# Fitting a Minibinder to a DUF4156 Domain

An arginine stood out on the target's strands, offering a partner a positive charge, a long stem to lean against, and a backbone open to hydrogen bonding. It belonged to a DUF4156 domain-containing protein from a Deltaproteobacteria bacterium, and facing it was a helical minibinder of 93 residues.

The target sequence: MRRLVLFTMLACASVPAVAPDRLAAMHQAKDDEAMRTCTMLGRFVGSSTQPGEKGLTQARDEARAKVAATGATDFVYDSESVMPDVITVAANAYDCRGAEK

The starting binder: SSRERERIRRELEALQRRAHLDLIAVSKAGDPVDPLTRSLQDVLLRNISTIQEALEKVERGELVPGRRTIRRIDFEQLVLASPVLRVVLAALQ

Predicted structure:
Amino acid sequence: MRRLVLFTMLACASVPAVAPDRLAAMHQAKDDEAMRTCTMLGRFVGSSTQPGEKGLTQARDEARAKVAATGATDFVYDSESVMPDVITVAANAYDCRGAEK
Amino acid sequence: SSRERERIRRELEALQRRAHLDLIAVSKAGDPVDPLTRSLQDVLLRNISTIQEALEKVERGELVPGRRTIRRIDFEQLVLASPVLRVVLAALQ
Repeated sequence: MRRLVLFTMLACASVPAVAPDRLAAMHQAKDDEAMRTCTMLGRFVGSSTQPGEKGLTQARDEARAKVAATGATDFVYDSESVMPDVITVAANAYDCRGAEK
Repeated sequence: SSRERERIRRELEALQRRAHLDLIAVSKAGDPVDPLTRSLQDVLLRNISTIQEALEKVERGELVPGRRTIRRIDFEQLVLASPVLRVVLAALQ
């Protein structure tokens, strides 16, 4: 008797695994104005359902990991929003390798 | 009044929660390099910030007669003013 195991794509989209060295090597810029000459790669959102500082850290880490997965050299945290049951952090990713200054 | 302030606070928090969930959904489904995705994120982030300012005013008791009172309808107009946003969010279901 043949058994068809329906192993669907239950793999939810998750934070990409990023080498710790790449995370540490990314430069957090002061603001988006400093990145004017860089190429913007996109805006990435991290989130957490845990409250307080732990949740904020988790949201920041998720956003930063998503940025690092793009190969960005620099990033700026654009906003942080905290509610009792959800925290979101947005980060803007930049590639500054083409900016020779 | 205290009761009216509490009702307005609950409505603002519900609108803000909706905007957070929409932001997460748009960011998960949208192409991060697509200008449309970024435009939707910008609108949602501005809405979240506006609602937060309104919540702070409510907490300070600054619902002033003769000034525009923040209402659920006003925030629904801001969040749902874009037919494109509603289509994108519906497609995420």

That arginine, Arg43, met the binder's second helix, while the first helix lay across target Val45, Ser47, Met83 and Thr88. Each mutant was made from the best design so far and compared with it. However believable they seem, all structures and binding effects here were computed, not measured.

## 1. p.Leu45Ile

Binder Leu45, in the second helix, rested against target Arg43 and Ala90. With isoleucine there, predicted affinity increased, and the replacement was carried forward. Ile45 kept the contact with Arg43 and traded Ala90 for Ser79. The two side chains are equal in size, so branching nearer the backbone probably suited this surface.

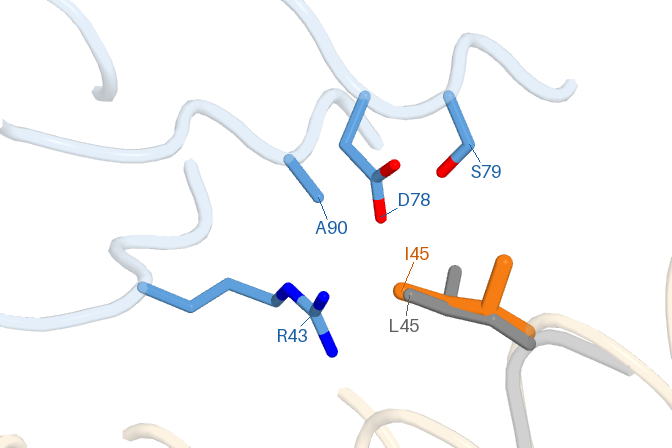
Binder p.Leu45Ile, with the old side chain gray, the new one orange, and target Arg43, Asp78, Ser79 and Ala90 blue. Dashes in these pictures mark polar contacts in a single prediction; only those that persist from model to model count as bonds in the text.

## 2. p.Gln16Leu, p.Ile24Leu, p.Ile45Ser

In the binder's first helix, Gln16 touched target Met83 and Ile24 sat against Ser47 and Thr88. Binder Ile45 met Arg43 and Ser79. Replacing all three left the mutant far behind in the prediction, without a reliable bound arrangement. Altered shape at 24 or lost hydrocarbon at 45 could have contributed, but the effects were inseparable.

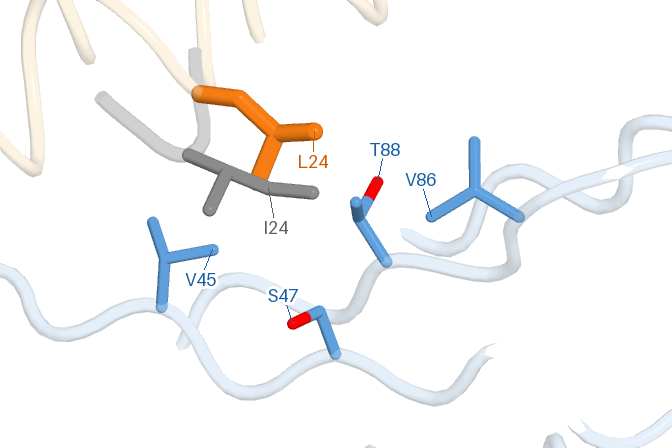
Binder p.Ile24Leu beside target Val45, Ser47, Val86 and Thr88.

## 3. p.Gln16Pro, p.Ile24Leu, p.Pro32Ser, p.Ile45Val

The same three binder positions changed again, along with loop residue Pro32, which lay against target Phe44. Predicted binding was much weaker, and the binder could not be placed with confidence. Proline tends to disrupt helices, making Pro16 one suspect among several.

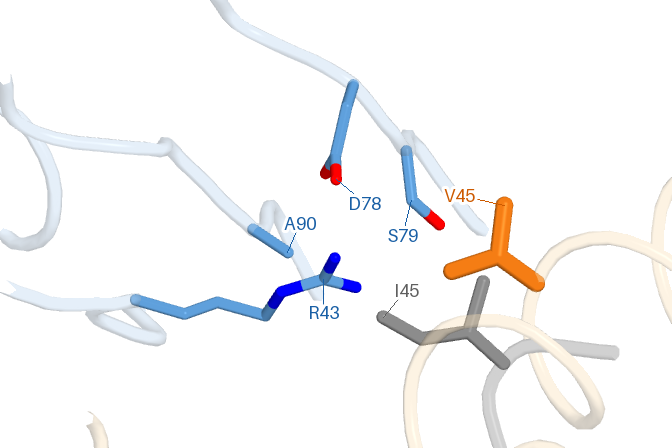
Binder p.Ile45Val near target Arg43, Asp78, Ser79 and Ala90.

## 4. p.Glu13Asp

Binder Glu13, in the first helix, only grazed target Met83. Shortening it to aspartate left predicted affinity essentially unchanged, and the replacement was not kept. Asp13 grazed the same residue with the same charge, so the target presumably saw little difference.

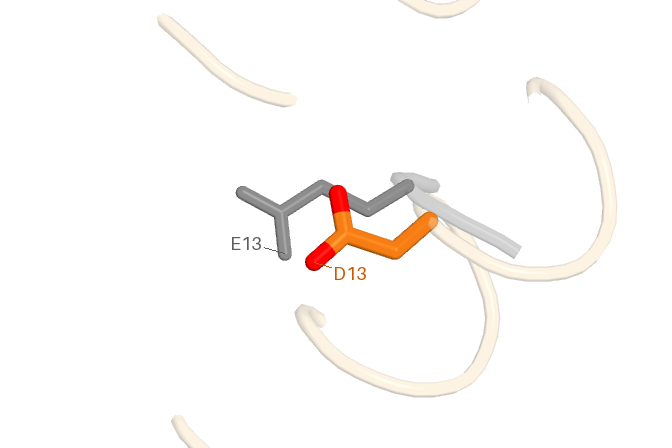
Binder p.Glu13Asp, with no target residue near enough to draw.

## 5. p.Ile24Leu

Here binder Ile24, the neighbor of target Ser47 and Thr88, became leucine on its own. The replacement was computed to be strongly unfavorable, and no dependable complex emerged. Moving a methyl group was enough, which suggested that this spot depended on shape as well as hydrophobicity. The same replacement could have accounted for mutants 2 and 3, though that did not clear their other changes.

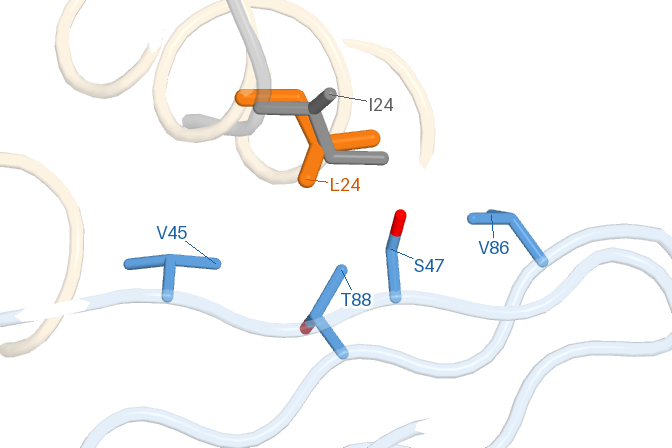
Binder p.Ile24Leu alone, among target Val45, Ser47, Val86 and Thr88.

## 6. p.Ser2Glu, p.Glu13Ser, p.Val33Gly, p.Val79Ser

Binder Ser2 in the first helix and Val79 in a loop had no lasting target contact, while Glu13 brushed target Met83 and loop residue Val33 brushed Leu41. The mutant came out about level in the prediction and was set aside. Gly33 lightly touched target Leu41 and Gly42, and binder Pro32 gained a hydrogen bond between its backbone and that of Arg43, without evident net benefit.

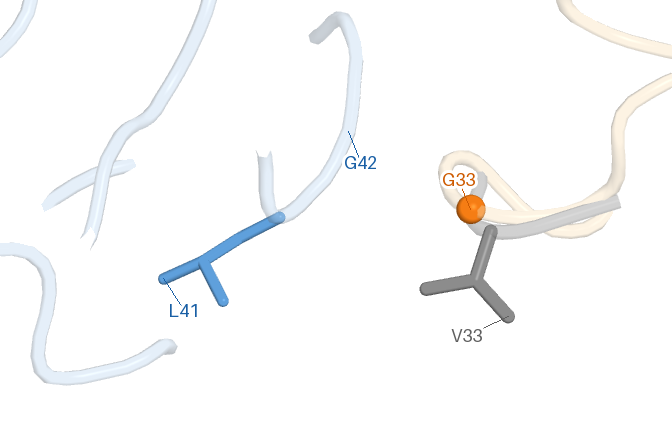
Binder p.Val33Gly next to target Leu41 and Gly42.

## 7. p.Arg86Asn

Binder Arg86, in the fourth helix, made no consistent contact with the target. With asparagine, predicted binding stayed about the same, so arginine remained. Asn86 found no partner either. Elsewhere, binder His20 lost its hydrogen bond to target Ser81, hinting that this bond was dispensable.

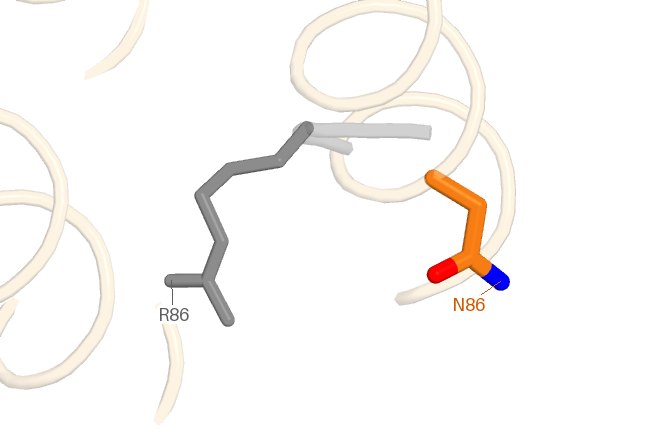
Binder p.Arg86Asn, with the old binder overlaid on the new pose and no target residue within drawing range.

## 8. p.Leu23Lys, p.Arg38Met, p.Gln41His

Binder Leu23, in the first helix, covered target Val45. In the second helix, Arg38 touched target Met40, and Gln41 lay against Arg43 and hydrogen-bonded to its backbone. Predicted affinity decreased sharply with these replacements, leaving no trustworthy pose. A charge beside nonpolar Val45 or loss of the glutamine's bond might have been responsible.

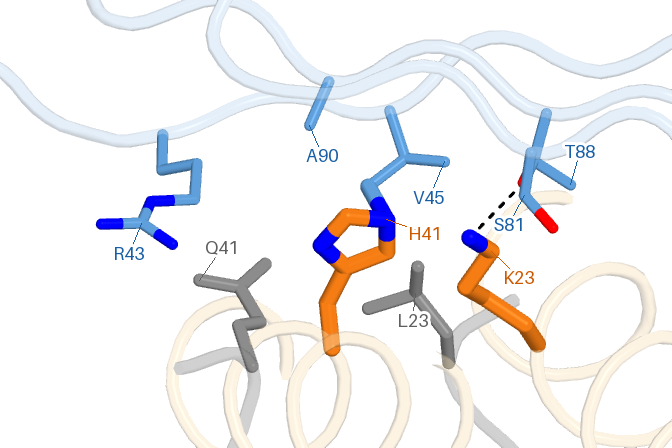
Binder p.Leu23Lys and p.Gln41His with target Arg43, Val45, Ser81, Thr88 and Ala90.

## 9. p.His20Leu, p.Ile24Thr, p.Ile45Arg

Binder His20 nestled among target Ser81, Met83, Val86 and Thr88, hydrogen-bonding to Ser81. Binder Ile24 met Ser47 and Thr88, and Ile45 met Arg43 and Ser79. This mutant came out far behind in the prediction, its placement uncertain. Each replacement offered a possible cause: leucine removed a polar ring, threonine made position 24 smaller and more polar, and arginine brought positive charge toward target Arg43.

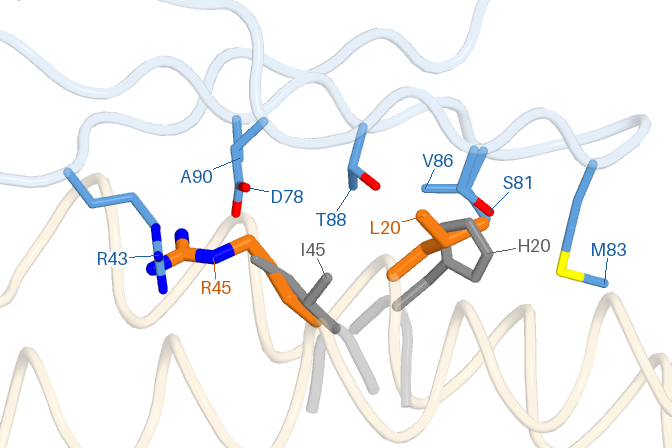
Binder p.His20Leu and p.Ile45Arg, overlaid on the earlier pose, with target Arg43, Asp78, Ser81, Met83, Val86, Thr88 and Ala90.

## 10. p.Pro32Leu, p.Arg38Tyr, p.Gln41Met, p.Ile45Ser

Binder Pro32 touched target Phe44, Arg38 touched Met40, and both Gln41 and Ile45 reached Arg43. The combination was computed to be highly unfavorable, and its contacts could not be read reliably. Methionine could not reproduce the glutamine's side-chain hydrogen bond and serine offered little nonpolar surface, so the hold around Arg43 may have loosened.

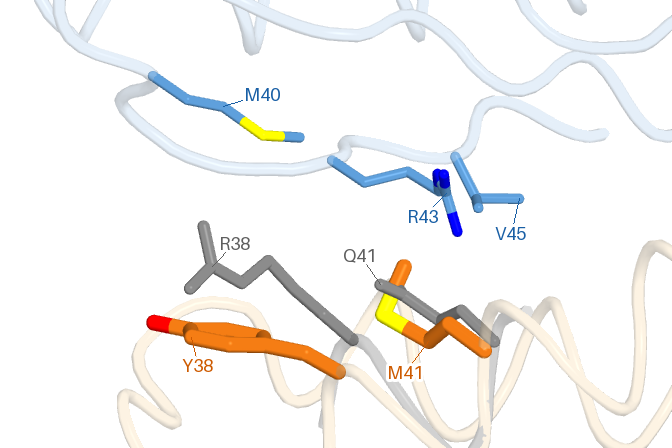
Binder p.Arg38Tyr and p.Gln41Met, overlaid on the earlier pose, with target Met40, Arg43 and Val45.

## 11. p.Gln16Phe, p.Arg38Gln, p.Ile45Thr

Before these replacements, binder Gln16 met target Met83, Arg38 met Met40, and Ile45 met Arg43 and Ser79. Afterward, predicted binding was far weaker. Phe16 still touched Met83, and Gln38 lay against Gly42 and Arg43, bonding to the latter's backbone, but Thr45 only skimmed Arg43 and Ala90. Binder Gln41 shifted its packing from Arg43 to Val45, and Ile24 added target Val86. Thinner packing at 45 possibly outweighed the new contacts, though no replacement was isolated.

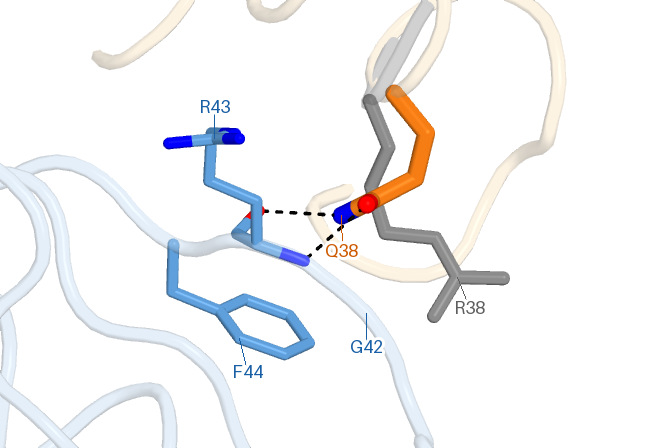
Binder p.Arg38Gln, with the old binder overlaid on the new pose, beside target Gly42, Arg43 and Phe44.

## 12. p.Ala14Asp, p.Leu21Tyr, p.Gln77Glu, p.Leu78Asp

Binder Ala14 and Leu21 sat in the first helix and Gln77 and Leu78 in a loop, all without a steady target partner. The mutant came out ahead in the prediction, and all four replacements were carried forward. Tyr21 now reached target Val86, while binder Arg38 lay close to the like charge of Arg43. The larger ring plausibly extended the interface, although the added negative charges could also have mattered.

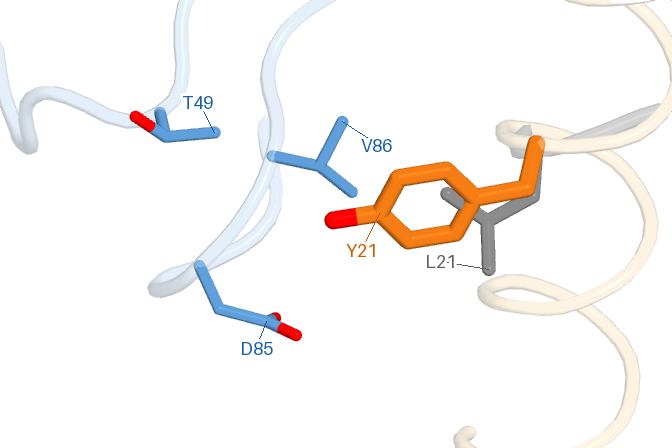
Binder p.Leu21Tyr near target Thr49, Asp85 and Val86.

## 13. p.Gln16Glu, p.Tyr21Lys, p.Asp42Glu

Binder Gln16 touched target Met83, Tyr21 touched Val86, and Asp42, in the second helix, formed a salt bridge with Arg43. A large decrease in predicted affinity followed their replacement, with no convincing bound structure. New charges beside nonpolar residues may have been costly, or the longer glutamate may have misaligned the salt bridge.

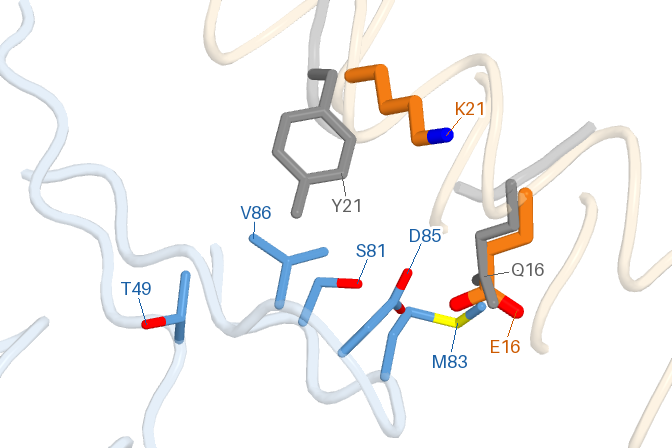
Binder p.Gln16Glu and p.Tyr21Lys with target Thr49, Ser81, Met83, Asp85 and Val86.

## 14. p.Arg3Glu, p.Lys28Glu, p.Arg38Leu

Binder Arg3 and Lys28, in the first helix, had no regular target contact, whereas Arg38 touched target Met40 and sat near positive Arg43. Predicted binding was stronger, and this mutant became the best design so far. Leu38 lay against Arg43, with a backbone hydrogen bond to it. Binder Pro32 gained a backbone-to-backbone bond with Arg43 and Val33 settled against Leu41, while Ile45 lost touch with Arg43. Relief of charge repulsion was a likely reason, but the two glutamates could have shared the credit.

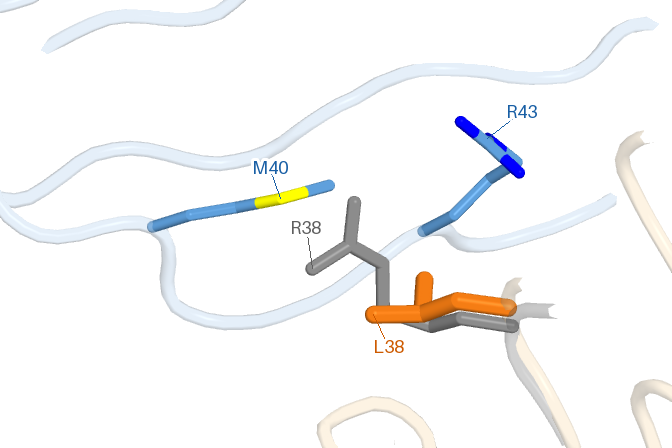
Binder p.Arg38Leu beside target Met40 and Arg43.

## 15. p.Gln16Leu

Binder Gln16, lying against target Met83, was now replaced alone. Leucine was computed to be unfavorable, and glutamine stayed. Leu16 still met Met83, and binder His20 and Gln52 even gained hydrogen bonds to target Ser81, so the contacts did not explain the decline.

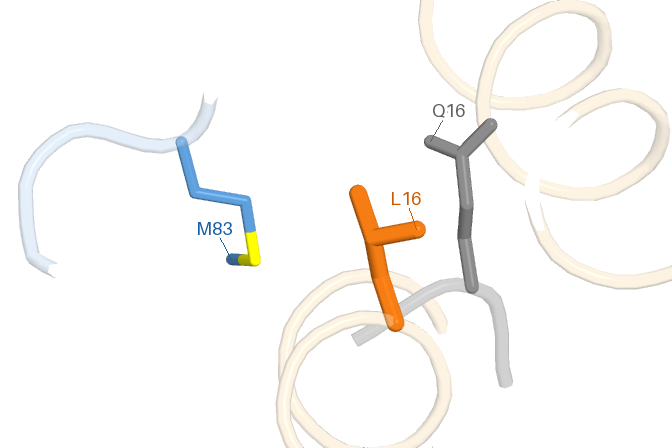
Binder p.Gln16Leu next to target Met83.

## 16. p.Glu13Val, p.Ile24Val, p.Val33Gly, p.Ile45Ala

Binder Glu13 grazed target Met83, Ile24 met Ser47 and Thr88, Val33 met Leu41, and Ile45 met Ser79. The mutant fell far behind in the prediction. All four new residues made only glancing contacts: Val13 with Met83, Val24 with Val45 and Thr88, Gly33 with Leu41 and Gly42, and Ala45 with Asp78. Binder Pro32 lost its bond to Arg43, Leu38 its packing there, and Arg17 its packing against Asp85. Trimming several side chains together probably left the interface underfilled.

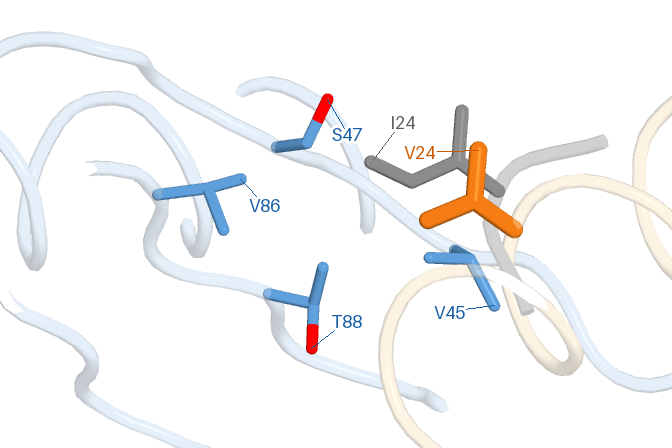
Binder p.Ile24Val among target Val45, Ser47, Val86 and Thr88.

## 17. p.Arg17Leu, p.Tyr21Phe, p.Leu38Met

Binder Arg17, in the first helix, touched target Met83 and formed a salt bridge with Asp85, while Tyr21 met Val86 and Leu38 met Arg43. Predicted affinity decreased greatly, and the binder shifted. Leu17 kept Met83 without the salt bridge, Phe21 kept Val86, and Met38 moved to Met40. Binder Gln41 lost its bond to the Arg43 backbone, although His20 bonded to target Ser81 and Glu28 paired with Lys66. Losing the Asp85 pairing was a plausible but unproven cause.

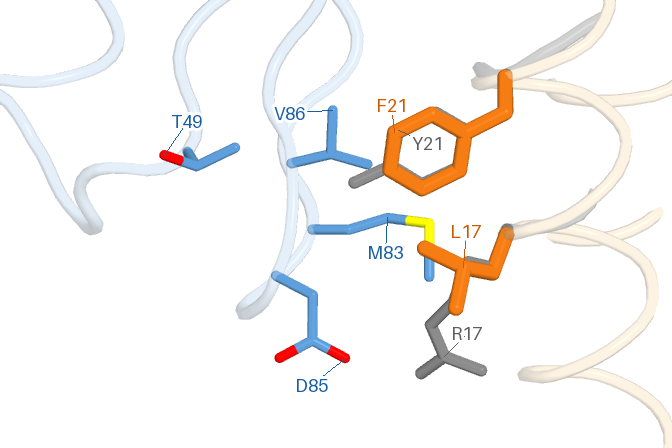
Binder p.Arg17Leu and p.Tyr21Phe with target Thr49, Met83, Asp85 and Val86.

## 18. p.Asp22Thr

Binder Asp22, in the first helix, had no persistent target contact. Threonine was computed to be roughly neutral and was not adopted. It did not engage the target either, which likely explained the indifference.

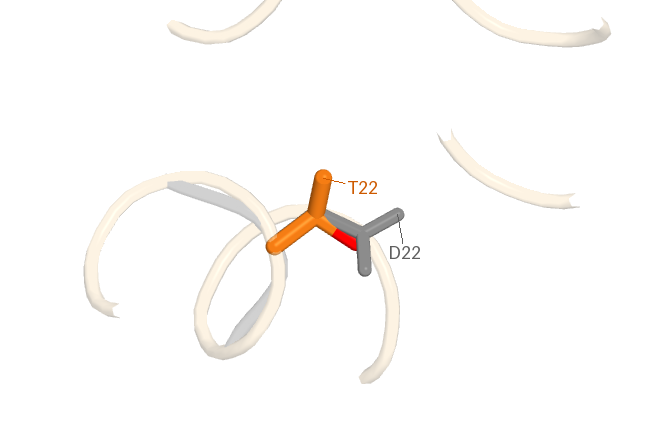
Binder p.Asp22Thr, with no target residue close enough to show.

## The final design and what the target wanted

Mutant 14 was the overall best, with predicted binding far stronger than at the start. It carried p.Arg3Glu, p.Ala14Asp, p.Leu21Tyr, p.Lys28Glu, p.Arg38Leu, p.Leu45Ile, p.Gln77Glu and p.Leu78Asp.

Its sequence: SSEERERIRRELEDLQRRAHYDLIAVSEAGDPVDPLTLSLQDVLIRNISTIQEALEKVERGELVPGRRTIRRIDFEEDVLASPVLRVVLAALQ

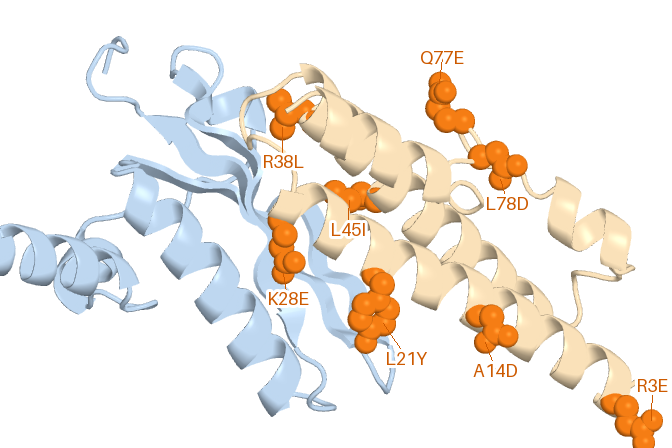
The whole final complex, with the target pale blue, the binder pale orange, and side chains that differ from the start as orange spheres.

Around target Arg43, the predictions favored a binder that answered each part of the residue: acidic Asp42 for its charge, nonpolar Leu38 alongside it, and hydrogen bonds to its backbone from Gln41 and the backbone of Pro32. Nearby, binder Val33 covered target Leu41, and isoleucine was preferred to leucine at binder position 45.

Along the first helix, the favored design set Ile24 against target Ser47 and Thr88, the clearest single requirement. Binder Leu23 and Ser27 covered Val45, the His20 ring sat among Ser81, Met83 and Val86 while hydrogen-bonding to Thr88, aromatic Tyr21 reached Val86, Gln16 met Met83, and positive Arg17 paired with Asp85.

The predictions argued directly against leucine at binder positions 24 and 16. Less certainly, because those replacements came in groups, they argued against small side chains at 24 and 45, new charges facing target Val45, Met83 or Val86, positive charge near Arg43, and disturbing either salt bridge.